# Designing a minibinder against EutN

The target is the ethanolamine utilization protein EutN from Rhodobacterales.

Target sequence: MHLGKVAGTVTATAKDAKLVGAKLLVTDLVDSKGKVIDPARVAVDTCGAGVGDTVLVVGGSAARMAGGLSTVPVDLAIIAVVDRVSTA

Starting binder sequence: SNIYLIRIITKEKNGKVNVILTTIIDEPLTGKVLARLVDISLKKARKLKMELKTMTLEVYDEKGRLLTRVRMSAQALAAGYHHDILRMVFDQ

Modelled complex:
């Protein structure tokens, strides 16, 4: 399980039928301080994330079980969106 | 102070939104405590035959200020990932 920062959206021109209807987000994997450790990974969104959101991401067999990736040819799934409010 | 207001909100696939749990805790804010509240809320949602899209956990301080919000997919909840999610968010 990895922290991520959503950096962008993926707009497919509908060339792969398996990707039609999947919400794909460009997601930077980050450390606990927000430093990018693996940039520009593609993940399937399962929880309504948007650009700028902090997310939790799972990969491999965990993504296929949690994210419903059995028919989508990507190996990462966004499974949570986390909002932290800074205190004054 | 260890006083927190916890709100758990369901969003169903048909768009219906419900606050399924509102409670006050007087204990340290840990992933274990919050995962137990999510488990209670999941049991309630199942009894009510809800078709969940997401479940959102909100934590407020004793002054009513929102500290943290975690929105989790129904798929992640069905796989039990809310335990790991909440430990990762709250036990750091």

Every structure and outcome here is computed by a predictive model, and none has been confirmed by experiment.

## Helix 3, strand 4 and their neighbours

Problem: Val89, in the binder's helix 3, rests against target Val82 and makes a backbone hydrogen bond to target Arg84. Would the Val89Phe variant hurt the binder's grip?

Solution: Yes, it is predicted to weaken binding, so the starting design remains the current lead. The ring reaches target Leu56, Val82 and Arg84, but the hydrogen bond disappears. Binder Asp84 and Met88 also lose target Met1, and Met88 loses His2, suggesting that the extra bulk shifts the helix.

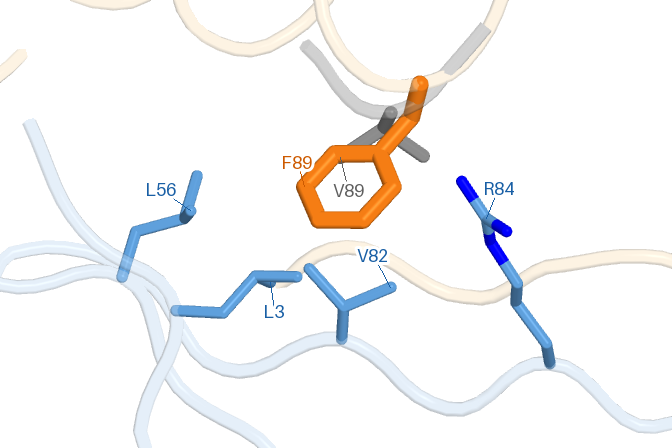
Val89Phe, with the old side chain in gray, the new one in orange, and target Leu3, Leu56, Val82 and Arg84 in blue. These views use one predicted model apiece and draw its polar contacts as dashes; only those that persist from model to model count as bonds in the text.

Problem: Arg71, in the binder's strand 4, hydrogen-bonds to the backbone of target Cys47 and Gly48, and both pairs backbones with and packs against Val81. Ala79, in helix 2, has no steady contact. Could Arg71His/Ala79Lys give a tighter hold?

Solution: No, the modelled hold is looser, and the pair is dropped. His71 keeps target Val81 but loses the bonds to Cys47 and Gly48, while Lys79 only grazes Ala62 and Met65. Histidine is probably too short to replace arginine, though either mutation could contribute.

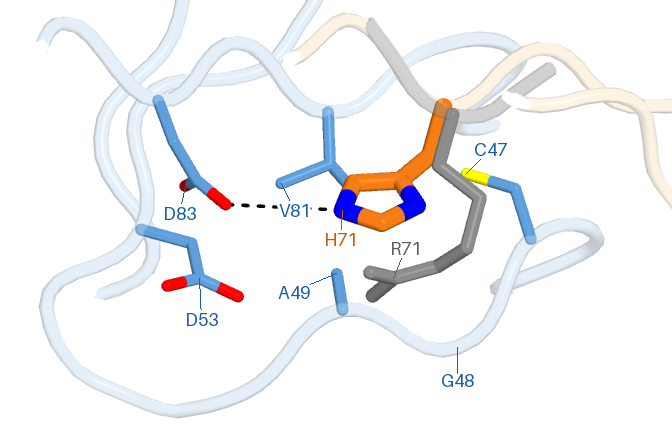
Arg71His near target Cys47, Gly48 and Val81.

Problem: Leu66, in the binder loop before strand 4, lies against target Val85. Does Leu66Phe improve or worsen binding?

Solution: It improves predicted binding and becomes the current lead. Phe66 keeps target Val85 and adds Asp83, although binder Val70 slips off target Val82. The broader ring plausibly covers more of this end of the target's strand.

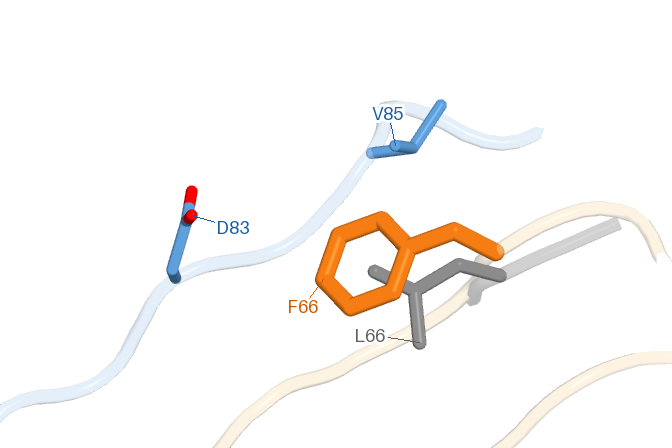
Leu66Phe beside target Asp83 and Val85.

Problem: Binder Leu67, in strand 4, pairs backbones with target Val85, and Ala76, in helix 2, sits on target Ile79. What is the binding consequence of Leu67Phe/Ala76Asn?

Solution: Greatly reduced binding is predicted, and the variant is discarded. Phe67 keeps its pairing. Asn76 hydrogen-bonds to target Thr46 and the Ile79 backbone, while binder Ser73 loses its bonds to those same partners and Tyr81 leaves Ile79. Asparagine may be displacing existing bonds, though it is not tested alone.

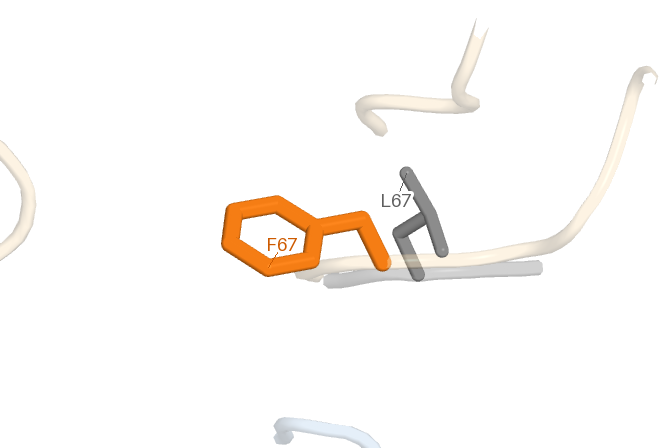
Leu67Phe, with no target residue close enough to draw.

## Around helix 2 and the binder's loops

Problem: Binder Ser41, in helix 1, has no steady target contact, and Gln75, in helix 2, only brushes target Thr46. Would Ser41Ala/Gln75Gly hurt the grip?

Solution: No, the predicted grip improves, making this the current lead. Ala41 stays off the interface, Gly75 lightly touches target Met65 and Ala66, and binder Tyr81 gains contact with Met65. Removing glutamine may let the helices settle together, or alanine may steady helix 1; the credit cannot be divided.

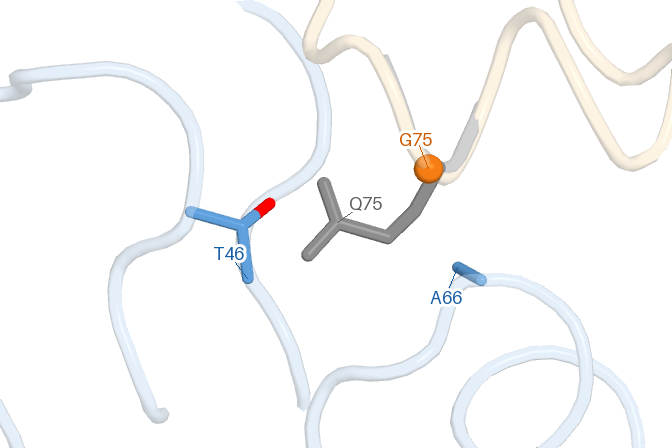
Gln75Gly near target Thr46 and Ala66.

Problem: Ser73, in the binder's strand 4, hydrogen-bonds to target Thr46, touches Thr46, Cys47 and Ile79, and pairs backbones with Ile79. Could Ser73Ala tighten the hold?

Solution: No, the computed hold stays similar, and the current lead stands. Alanine gives up the bond to target Thr46 and the Cys47 contact, but keeps the other packing and the backbone pairing. The hydroxyl seems dispensable, perhaps because it bonds about as well to water.

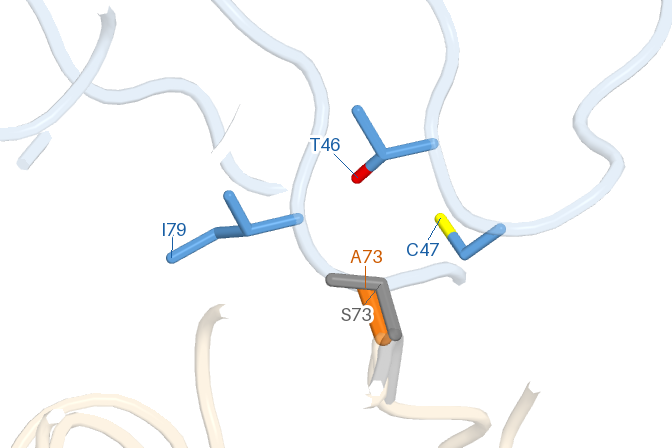
Ser73Ala beside target Thr46, Cys47 and Ile79.

Problem: Glu62 lies in a binder loop without steady target contact. Is binding better or worse with Glu62Lys?

Solution: Neither; the prediction looks neutral, and Glu62 stays. Lysine finds no partner either, which probably explains why reversing the charge matters little. Binder Tyr81 loses target Met65 at no evident cost.

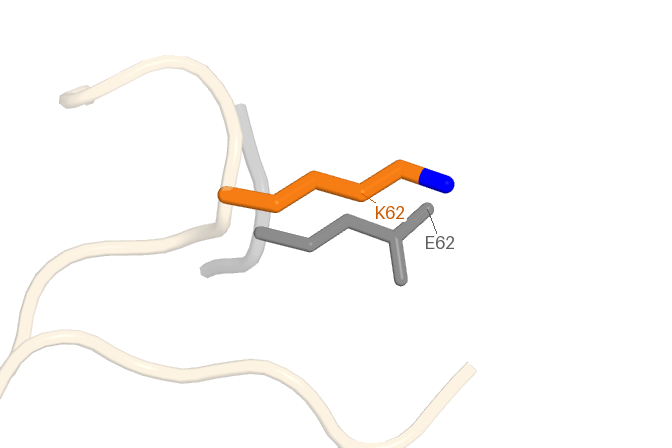
Glu62Lys, with no target residue near enough to show.

Problem: Ala74, in the binder's helix 2, also lacks a steady contact. What does Ala74Gly mean for binding?

Solution: Predicted binding is essentially unaltered, and the mutation is not kept. Glycine likewise makes no lasting contact, so the missing methyl group apparently does little for the interface.

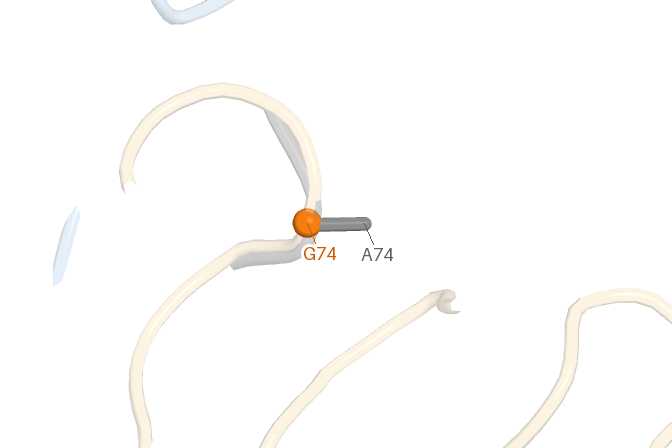
Ala74Gly, with no target residue within drawing distance.

Problem: Binder Thr30, in a loop, has no steady contact, and Ser73 still engages target Thr46, Cys47 and Ile79. Ala79 now touches target Met65, and Tyr81, in helix 3, touches Ala62 and Met65. Would Thr30Ile/Ser73Ala/Ala79Leu/Tyr81Leu hurt the grip?

Solution: No, it improves the modelled grip, and all four mutations enter the current lead. Leu79 covers target Met65 and Ala66, while Leu81 lies on target Ile79. Ala73 behaves as before, Ile30 has no steady contact, and binder Met88 loses target Leu3. Since Ser73Ala alone is neutral, the leucines' fit to this nonpolar surface is a plausible but unproven explanation.

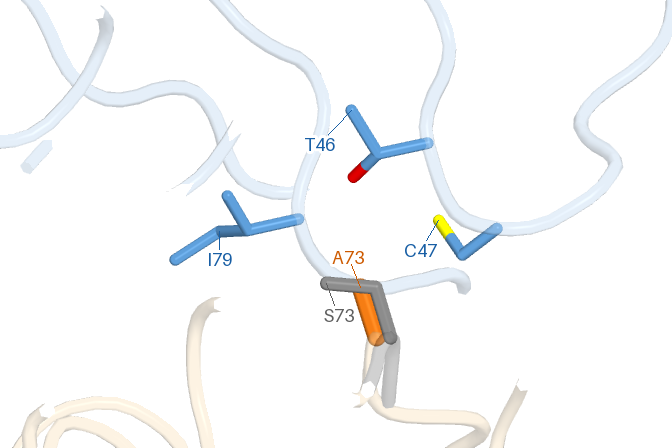
Ser73Ala, one of this variant's mutations, near target Thr46, Cys47 and Ile79.

Problem: Binder Phe66 covers target Asp83 and Val85, and Ala76 rests on target Ile79. Could Phe66Val/Ala76Thr give a tighter hold?

Solution: No, a far looser hold is predicted, and both are rejected. Val66 scarcely reaches target Val85. Thr76 hydrogen-bonds to the target's Ile79 backbone, while binder Ala73 loses both pairing and packing there, echoing the Asn76 variant. Binder Thr54 also leaves target Cys47. Both ends of strand 4 seem to suffer, so neither mutation takes sole blame.

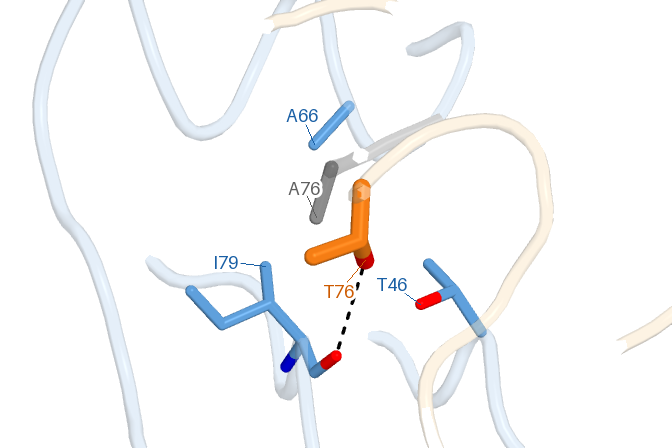
Ala76Thr near target Thr46, Ala66 and Ile79.

## The nonpolar face and the paired strands

Problem: Ile85, in the binder's helix 3, nestles among target Met1, Leu56, Ile79 and Ala80. Does Ile85Tyr improve or worsen binding?

Solution: It sharply worsens predicted binding, so Ile85 stays. Tyrosine loses target Ala80, binder Leu81 leaves target Ile79, and binder Asp84 leaves Met1. New contacts from binder Val70 to target Val82 and from Val89 to Leu56 do not compensate. The long, polar-tipped ring probably fits this hydrophobic hollow poorly.

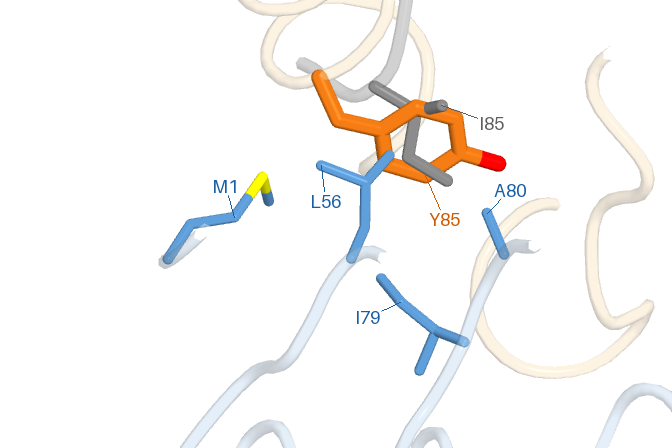
Ile85Tyr among target Met1, Leu56, Ile79 and Ala80.

Problem: Binder Ala73 touches target Thr46 and Ile79 and pairs backbones with the latter. What is the consequence of Ala73Glu?

Solution: Binding is predicted to fall, and alanine is retained. Glu73 keeps those contacts and adds target Cys47, so the contacts alone do not explain the loss. Partly burying an unpaired charge may be costly where small, neutral serine and alanine both fit.

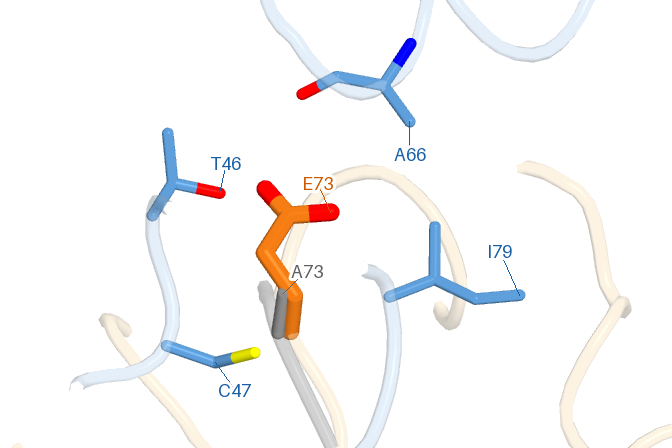
Ala73Glu near target Thr46, Cys47, Ala66 and Ile79.

Problem: In the binder, Thr68 of strand 4 touches target Arg84, Arg71 bonds to Cys47, Gly48 and Val81, Gly75 skims Ala66, and Val89 engages Val82 and Arg84. Would Thr68Asn/Arg71Met/Gly75Leu/Val89Asp hurt the grip?

Solution: Yes, predicted binding is much weaker, and the current lead stands. The model cannot place this variant reliably, so its contacts are unknown. Methionine lacks arginine's side-chain hydrogen-bond donors and aspartate brings charge to a nonpolar spot, but any of the mutations could be responsible.

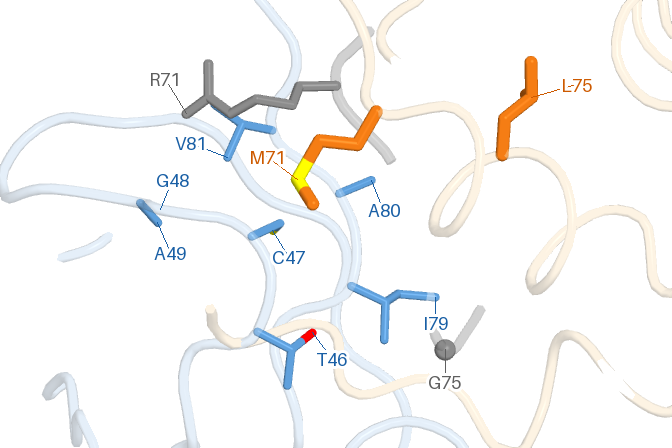
Arg71Met and Gly75Leu overlaid on the current lead's pose, near target Thr46, Cys47, Gly48, Ile79 and Val81.

Problem: Binder Ala76 still sits against target Ile79. Could Ala76Glu tighten the hold?

Solution: No, the computed hold is far looser, and Ala76 stays. Glutamate loses target Ile79 and merely grazes Ala66, which binder Leu79 no longer covers. This single mutation suggests a snug site that resists larger, polar side chains, consistent with the Asn76 and Thr76 variants.

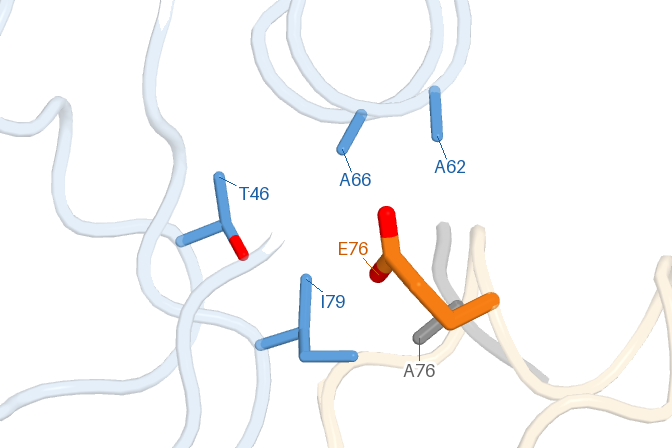
Ala76Glu near target Thr46, Ala62, Ala66 and Ile79.

Problem: Val70, in the binder's strand 4, lightly touches target Ala80 and Val81, while Ala73 contacts Thr46 and Ile79. Does Val70Trp/Ala73Gly help or harm binding?

Solution: It greatly harms predicted binding and is set aside. Trp70 packs against target Leu56, Val81 and Val82, while Gly73 keeps only its backbone bond. Binder Leu67 unpairs from target Val85, Phe66 leaves Asp83, and Leu81 leaves Ile79. Tryptophan may wedge the strands apart, and flexible glycine may add to the damage.

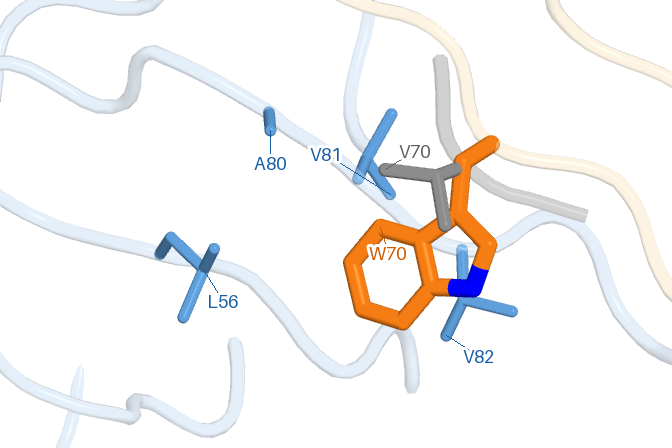
Val70Trp beside target Leu56, Ala80, Val81 and Val82.

Problem: Met72, also in the binder's strand 4, makes only slight contact with target Ile79 and Ala80. What follows from Met72Arg?

Solution: Greatly reduced binding is predicted, with no dependable bound arrangement, so Met72 stays. Arginine would likely put a charge among nonpolar side chains, disturbing the interface or the binder's own core.

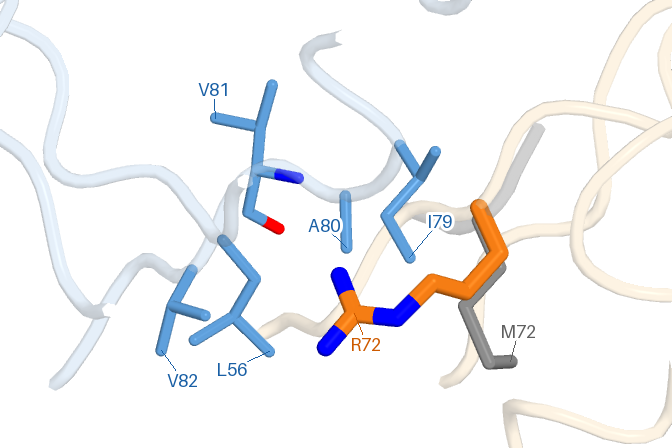
Met72Arg overlaid on the current lead's pose, near target Leu56, Ile79, Ala80 and Val82.

## An outlying loop and the central interface

Problem: Leu29 lies in a binder loop with no steady target contact. Would Leu29Pro hurt the grip?

Solution: No, modelled binding holds steady, and the current lead is unchanged. Proline also stays off the target, and the loop apparently accepts its rigidity. Binder Met88 regains target Leu3, while Leu81 loses Ile79.

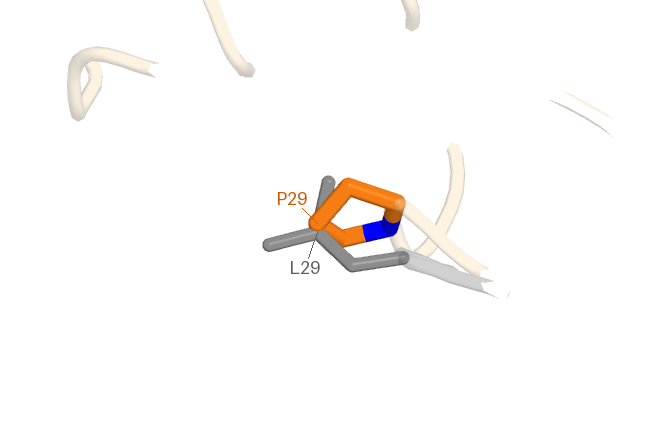
Leu29Pro, with no target residue close enough to appear.

Problem: Binder Arg69, in strand 4, pairs backbones and forms a salt bridge with target Asp83. Val70 brushes target Ala80 and Val81, Gly75 brushes Ala66, and Met88, in helix 3, covers Met1 and Leu56. Could Arg69Lys/Val70Lys/Gly75Asn/Met88Gln give a tighter hold?

Solution: No, the predicted hold is far looser, and the variant is dropped. No reliable placement emerges. Lys70 and Gln88 would bring polar groups to a hydrophobic face, a likely cost, though no mutation is isolated.

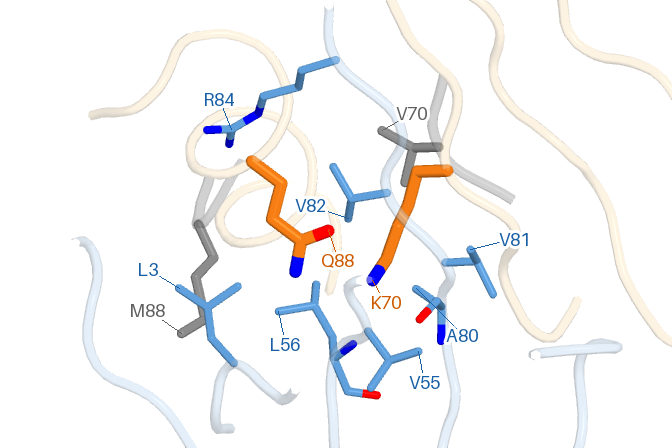
Met88Gln and Val70Lys overlaid on the current lead's pose, near target Leu3, Leu56, Ala80, Val81 and Val82.

## What EutN asks of a binder

The best design carries Thr30Ile/Ser41Ala/Leu66Phe/Ser73Ala/Gln75Gly/Ala79Leu/Tyr81Leu. It is predicted to bind far better than the starting design, with a confidently modelled interface.

Final binder sequence: SNIYLIRIITKEKNGKVNVILTTIIDEPLIGKVLARLVDIALKKARKLKMELKTMTLEVYDEKGRFLTRVRMAAGALALGLHHDILRMVFDQ

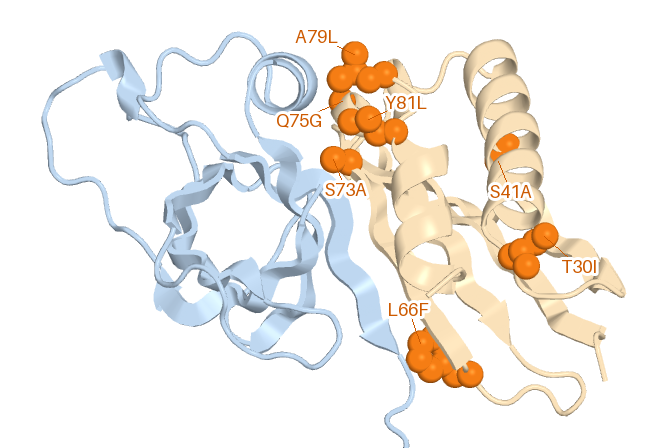
The final complex, with the target pale blue, the binder pale orange, and side chains that differ from the start as orange spheres.

The predictions favor a binder strand paired along the target's, with binder positions 67, 69, 71 and 73 bonded to target Val85, Asp83, Val81 and Ile79. Arg69 adds a salt bridge to target Asp83 and Arg71 reaches the Cys47 and Gly48 backbone, though neither is tested alone. Binder position 66 prefers phenylalanine to leucine, and position 73 suits a small, neutral residue.

Beside the strand, the predictions favor nonpolar side chains of fitting size. Binder Ala76 and Leu81 meet target Ile79, Leu79 covers Met65 and Ala66, and Ile85, Met88 and Val89 cover the patch around Met1, Leu56 and Val82. They argue against large rings at binder positions 85 and 89, and possibly 70, and against the charges tried at 72, 73 and 76. Added contacts seem not to pay when they cost the strand its backbone pairing.